Student: The target is a heat-shock protein from Staphylococcus, possibly a single domain of it. Where does our 66-residue minibinder sit? Here are the sequences.

Target: MTENTLNRNLPFDLLDELFTTDRQFKADVFETDQAYQVEAELPGIDKDQVNIDFDENVLTIRNEAKEISNETAEQYILKERKNVARKRQFIFKNVDQADISATFNNGILTVTLPKKQTKTQINID

Starting binder: HLNVDRRELPRLERELRAHYARVFLGRIRRFRDSDEGAFDIQEVFASVRRQYERDLRALRRAAAAQ

Backbone model:
């Protein structure tokens, strides 16, 4: 098996991301019989900076960085808080993606991913 | 003594990265074949990265011991 064969089978962008990713925002994942729930900690992030998508069984949660002016950047005496884009991704099985919902309160993003039902109860209205 | 030619070190490090990329993809395949319903990509990245970093330090140490 040659080195080139291995590299051809994997995208170089994925390999670089695997070995260079900084720490991401913290998140907890919870499971019930009916749903998965993700709670992501996004302190100091505005709702408009948050993007959530679900595609091919992958939930992606990302936040954008805020733009700051050169004038504001020159005013810092101490800057420890990072203003960077972040991303976390989870693969879920059996999600009913039409019913995914999200709320954002007090810096906590909560995404609820309902599981597909094996049987649907049909109600007569 | 472990013998690692320093001229081969860049290639050996690339091979080590490729090995652990395959380990990560194997974890995804195993998840797909299992009963587990959720897979945390970044947590598994971190686990694989720790293994890679341990082996990388050992490889570099072996090259320096020449």

Tutor: The site combines strands with neighbouring loops rich in hydrophobic residues. The binder lays a short strand against one of the target's strands, and its two helices meet the loops. Every structure and outcome we discuss is a computed prediction, with no measurement of binding behind it.

Student: The first trial is E36I, in the binder's loop, where E36 makes a backbone hydrogen bond to target K93. Should this variant bind worse than the start?

Tutor: Yes, it is predicted to bind worse, so the start stays. The variant cannot be placed reliably on the target, leaving the cause unclear. A branched, hydrophobic side chain may suit this loop poorly.

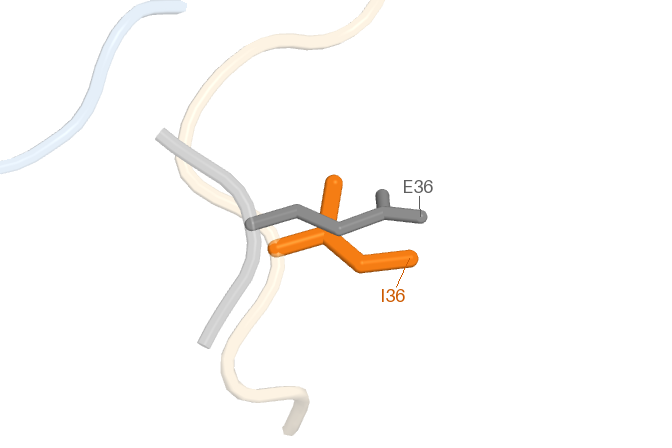
Close-up of E36I, with the old side chain gray and the new one orange; target residues, blue in close-ups, are too distant to appear here. These views use one predicted model apiece and draw its polar contacts as dashes; some don't hold up in repeat predictions, and the text doesn't count them.

Student: Next come F31E and F39M together. Binder F31, in the first helix, touches target I91 and K93, with a backbone hydrogen bond to the latter. Binder F39, in the strand, rests on I91 and pairs with its backbone. Which direction does binding move?

Tutor: Sharply downward, in the prediction. No dependable pose emerges. Putting a charge against hydrophobic target I91 is plausibly costly, but the two mutations cannot be judged separately.

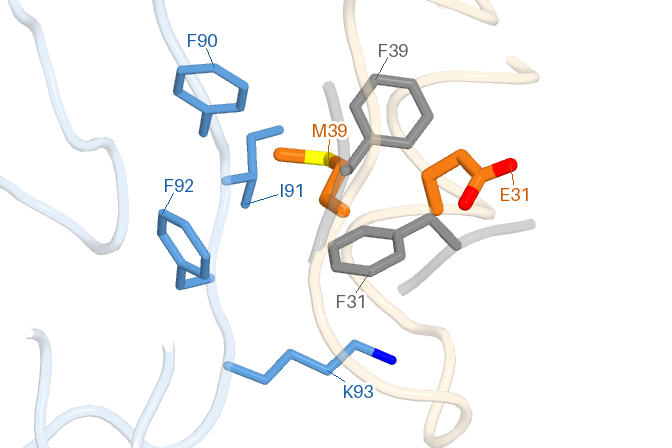
F31E and F39M, laid onto the earlier design's pose, with target F90, I91, F92 and K93.

Student: Binder E15, in the first helix, has no lasting contact with the target. Would E15A make the binder better?

Tutor: Probably not; predicted binding looks unchanged. Alanine finds no regular partner either, which likely explains the indifference. The mutation is not kept.

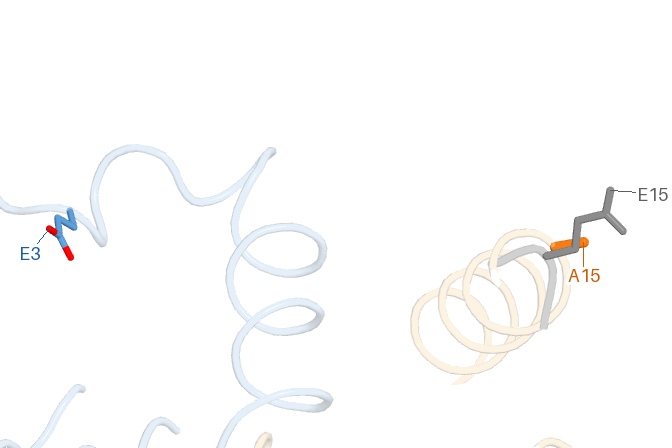
E15A, shown with target E3.

Student: In the binder's loop, S34 hydrogen-bonds through its backbone to target K93, and D35 only grazes that lysine. How do you rate S34A with D35N?

Tutor: Harmful, most likely: the pair is predicted to bind worse. Its placement is uncertain, so there are no new contacts to read. Serine and aspartate often stabilize turns, and losing either might loosen the loop.

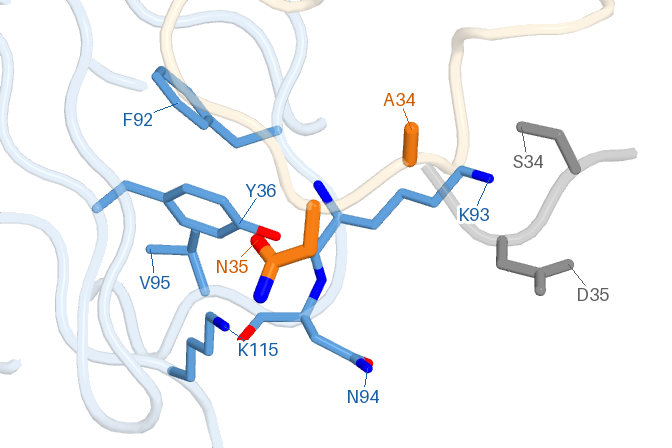
S34A and D35N, laid onto the earlier design's pose, with target residues including Y36, F92, K93 and N94.

Student: Binder R32, late in the first helix, makes just a backbone hydrogen bond to target K93. Does R32W leave affinity intact?

Tutor: Predicted affinity actually increases, and this becomes the best design so far. Tryptophan keeps the backbone bond and lies against target L6, N57, I91 and K93, while binder I28 gains contact with target L10. The broad ring probably covers surface that arginine leaves unused.

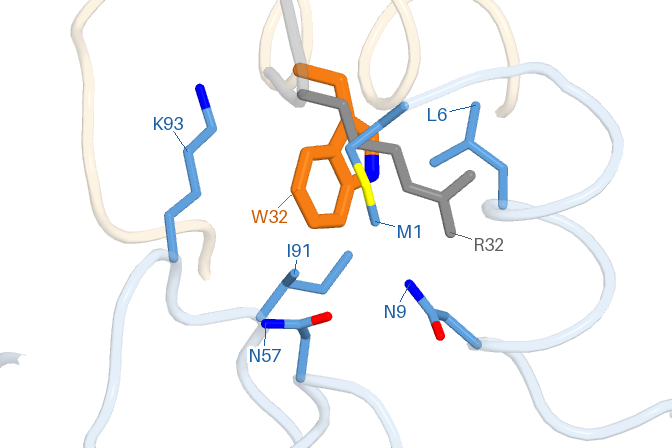
R32W, with target residues including L6, N57, I91 and K93.

Student: With W32 in place, consider E43R. Binder E43, in the second helix, only brushes target R88. Should the variant bind worse than the best design so far?

Tutor: No, it is predicted to bind better, and E43R is carried forward too. The new arginine has no persistent target contact, so contacts do not explain the gain.

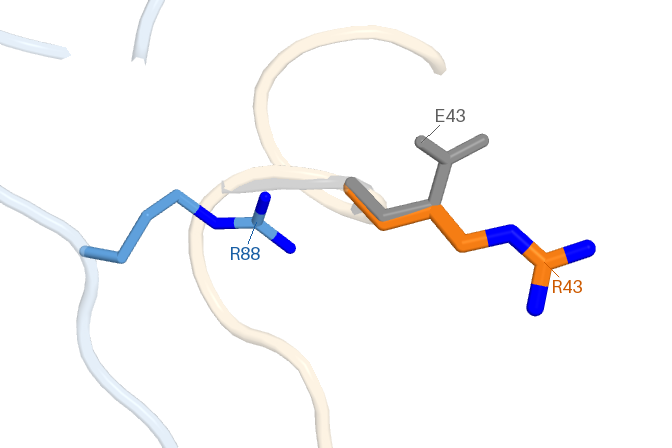
E43R, shown with target R88.

Student: Binder R49, in the second helix, now hydrogen-bonds to the backbone of target L18. Which way does binding move with R49H?

Tutor: Nowhere; the prediction stays about flat, and R49 remains. Histidine gives up the hydrogen bond and leans on target F19, so one interaction may roughly replace the other.

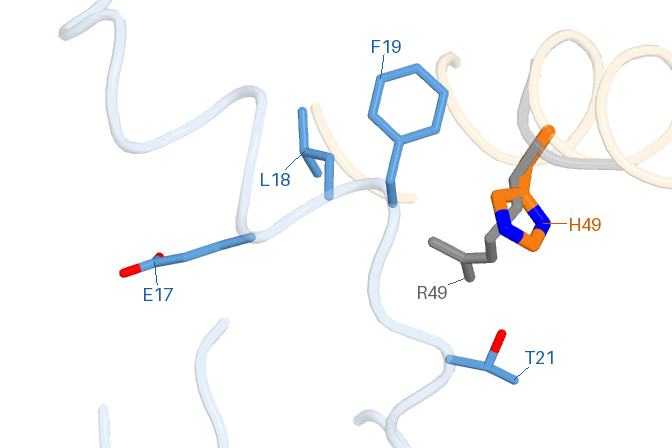
R49H, with target E17, L18, F19 and T21.

Student: Binder D40, in the strand, forms a salt bridge with target R88 and touches F90. Binder Q42, early in the second helix, touches target Q24 and R88 and hydrogen-bonds to the Q89 backbone. Would D40Y with Q42Y improve the binder?

Tutor: Probably not; it looks worse in the prediction. The pose shifts: binder Y40 has no stable partner, Y42 bonds to the backbone of target I91, and binder W32 loses its hold on target K93. The original polar pair may help align the strand, though neither mutation is isolated here.

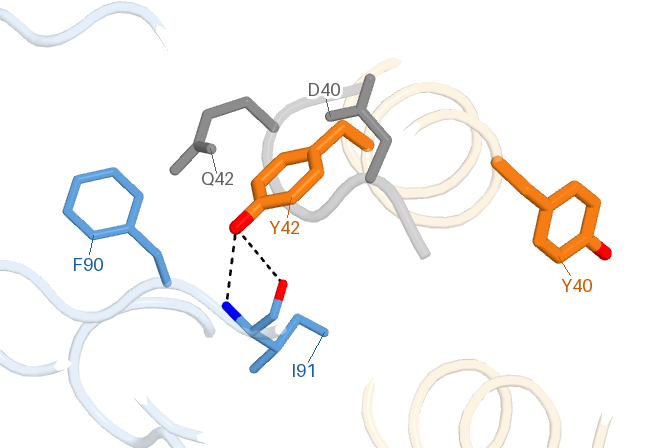
D40Y and Q42Y, with the old binder laid onto the new pose, beside target F90 and I91.

Student: Binder F39 contacts target I91 and pairs with its backbone, while binder F45, in the second helix, rests on target L14 and L18. How do you rate F39H with F45R?

Tutor: Very harmful, according to the prediction. H39 keeps the backbone pairing but loses the packing against target I91, as do binder I28 and F31. R45 touches target E17 and L18 and forms a salt bridge with D22. The thinner hydrophobic cover over I91 is a plausible cause, but either mutation could contribute.

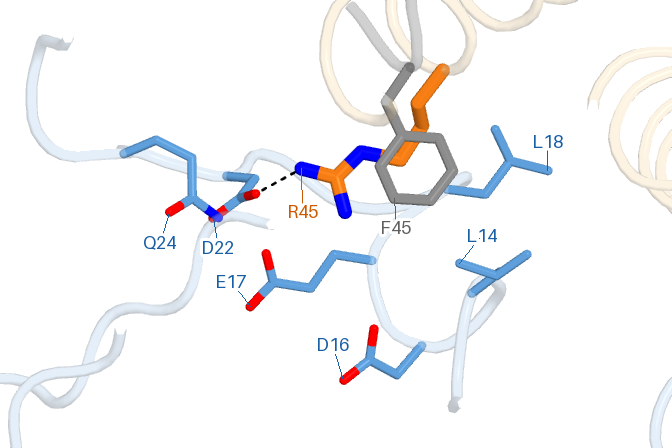
F45R, with target residues including L14, E17, L18 and D22.

Student: Take Q42M alone, replacing the binder glutamine that touches target Q24 and R88 and bonds to the Q89 backbone. Is affinity preserved?

Tutor: No, computed affinity drops steeply. The binder shifts, and methionine settles against target F90, I91 and F92. Binder I28, W32 and A38 lose their packing against target I91, K93 and F92, respectively. Both variants that replace Q42 change the pose, suggesting that glutamine helps set the binder's position along the strand.

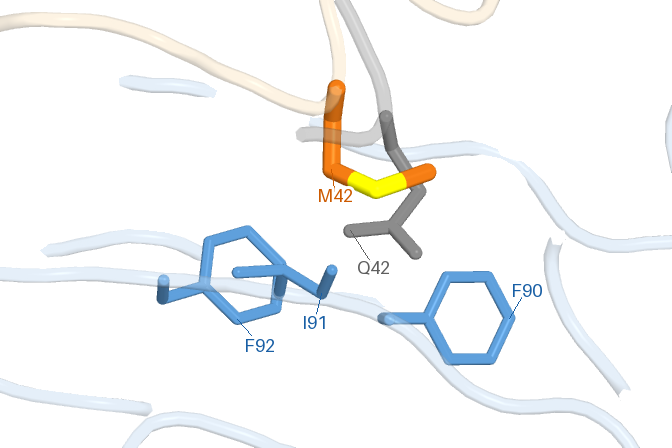
Q42M, with the old binder laid onto the new pose, beside target F90, I91 and F92.

Student: Binder F24, in the first helix, sits against target L15. Should F24L bind worse than the best design so far?

Tutor: Yes, it is expected to bind far worse. Leucine only skims target L14 and L18, and binder Q42 loses contact with target Q24. Being hydrophobic is apparently not enough here; reaching the target's loop may take the larger ring.

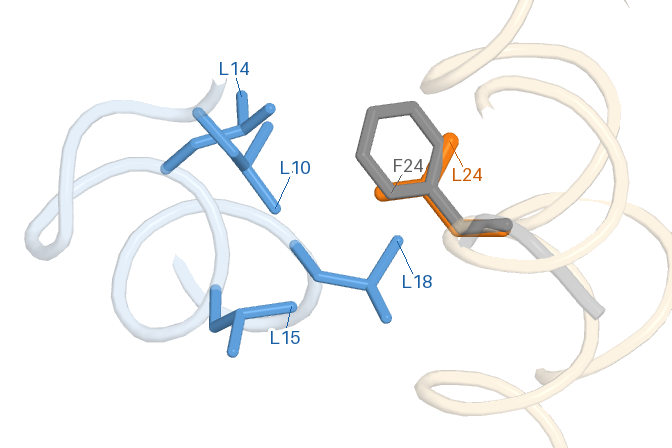
F24L, with target L10, L14, L15 and L18.

Student: D40F alone replaces the binder aspartate that pairs with target R88 and touches F90. Which direction does binding take?

Tutor: Downward, by a large predicted margin. Phenylalanine contacts target V29 and F90, but the salt bridge is gone, and binder I28 slips off target I91. The added hydrophobic contact seems a poor substitute for the charge pair.

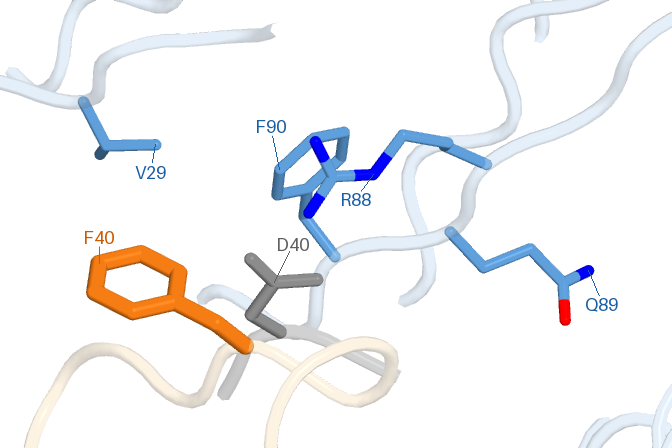
D40F, with target V29, R88, Q89 and F90.

Student: Binder W32 lies against target L6, N57, I91 and K93, and binder D40 engages target R88 and F90. Would W32L with D40W make the binder better?

Tutor: Probably not; predicted binding looks far worse. There is no trustworthy pose to inspect. Losing the ring at 32 and the charge at 40 could both matter, but this trial cannot divide the effect.

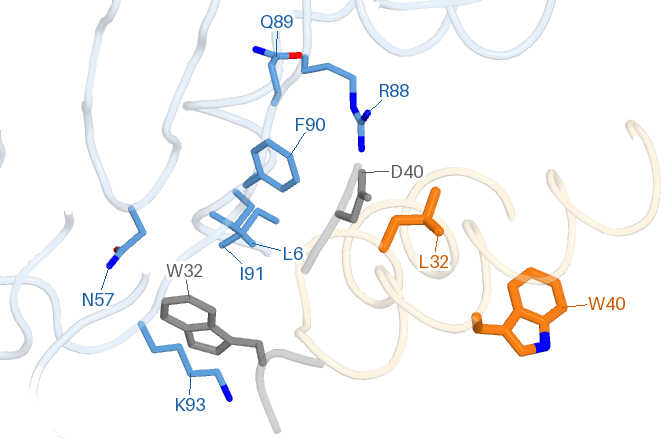
W32L and D40W, laid onto the earlier design's pose, with target residues including N57, R88, F90, I91 and K93.

Student: How do you rate W32L by itself, replacing that same ring against target L6, N57, I91 and K93?

Tutor: Most likely very harmful to binding, as modelled. Leucine retains only the backbone hydrogen bond to target K93, and binder I28 loses target I91. Neither arginine nor leucine reproduces tryptophan's packing, which suggests that this patch favors a large, flat side chain.

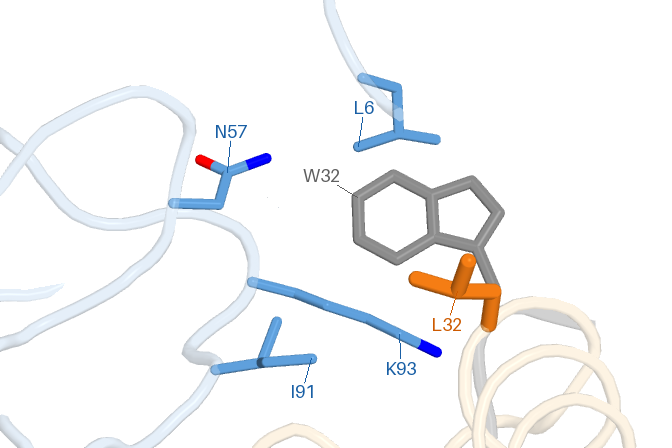
W32L, with target L6, N57, I91 and K93.

Student: Now F39L comes with F45K. Binder F39 rests on target I91 and pairs with its backbone, and binder F45 covers target L14 and L18. Does the pair leave affinity intact?

Tutor: Predicted affinity actually rises, so both mutations join the best design so far. L39 keeps both interactions with target I91. K45 still touches target L18 and adds hydrogen bonds to the backbones of L14 and D16. Binder F24 also gains target L14, and binder I41 gains target F90. Lysine may suit this loop because its carbon chain can pack while its tip bonds to backbone oxygens, although neither mutation earns the credit alone.

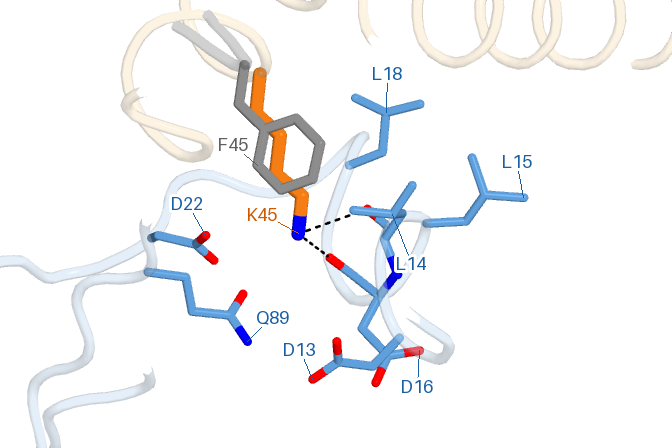
F45K, with target residues including L14, D16, L18 and D22.

Student: On that design, consider L39F with R49H. Binder L39 holds target I91, while binder R49 now bonds to the backbones of target L18 and T20 and touches F19 and T20. Should this variant bind worse?

Tutor: Yes, it is predicted to fall below the best design so far. F39 makes the same kinds of contact as leucine, but H49 keeps only target F19. Binder K45 trades its bonds to target L14 and D16 for the E17 backbone and a D22 salt bridge, and binder F24 loses target L15. This rearranged grip on the loop may be responsible. Still, R49H alone looks neutral in the earlier setting, so the blame remains uncertain.

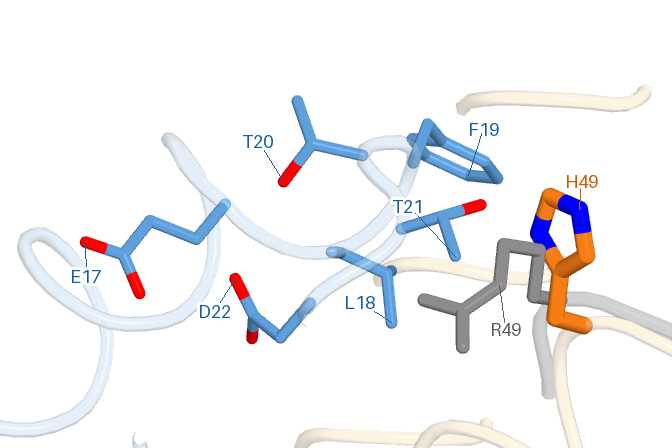
R49H, with target residues including L18, F19, T20 and D22.

Student: Binder G37, in the loop just before the strand, makes backbone hydrogen bonds to target Y36 and K93. Which direction does binding move with G37I?

Tutor: Far downward, in the prediction. Isoleucine keeps the bond to target K93 and touches Y36, but the hydrogen bond to Y36 disappears, as does binder A38's contact with it. Glycine probably allows a backbone shape or close approach that a bulky residue hinders.

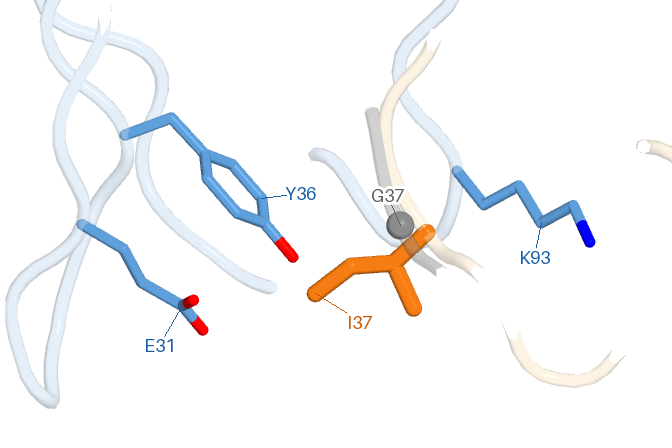
G37I, with target E31, Y36 and K93.

Student: Would G37L, replacing the same glycine bonded to target Y36 and K93, make the binder better?

Tutor: Probably not; modelled binding looks worse. Leucine touches target K93 and keeps that backbone bond, but binder positions 37 and 38 both lose target Y36. Binder W32 picks up target L6, while binder I28 loses target I91. This again suggests a need for glycine's small size or flexibility.

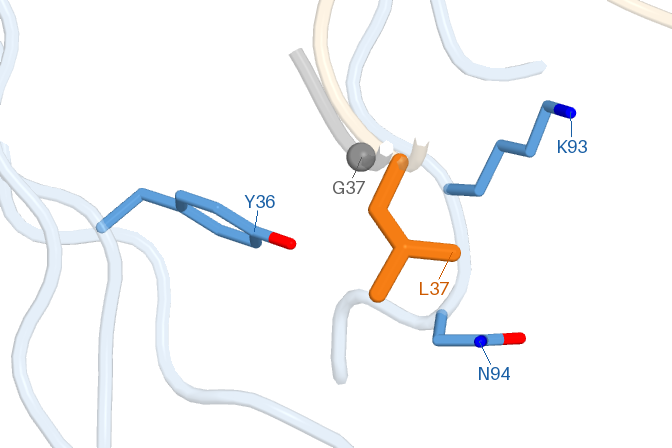
G37L, with target Y36, K93 and N94.

Student: Which design comes out best overall?

Tutor: The one carrying R32W, F39L, E43R and F45K. It is predicted to bind far better than the start, with a confidently modelled interface.

Its sequence is: HLNVDRRELPRLERELRAHYARVFLGRIRRFWDSDEGALDIQRVKASVRRQYERDLRALRRAAAAQ

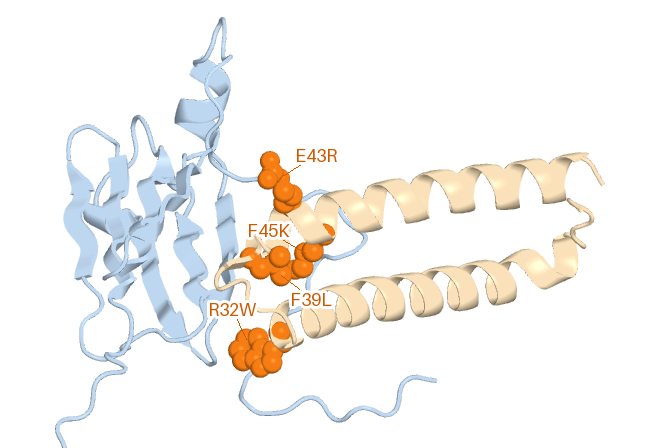
The whole final complex, with the target pale blue, the binder pale orange and the side chains that differ from the start as orange spheres.

Student: So what does this target want from a binder?

Tutor: The predictions favor backbone pairing from binder G37, L39 and I41 to target K93, I91 and Q89, with binder I28, F31, W32 and L39 forming a hydrophobic cover over I91. They favor large aromatic rings at binder positions 24 and 32, glycine at 37, aspartate at 40 to meet target R88, and glutamine at 42, apparently for alignment. Arginine at 43 helps for no evident structural reason.

Along the target's loop from L14 to T20, they favor a mix of packing and backbone hydrogen bonds. Binder K45, which arrives together with L39, supplies both, as does R49, while binder R17, Y20 and Y52 gather around target F19.

They argue against bulky residues at binder position 37, hydrophobic replacements at 36, 40 or 42, and shrinking the rings at 24 or 32. Combinations that alter the binder's loop or put polar side chains against target I91 also fare poorly.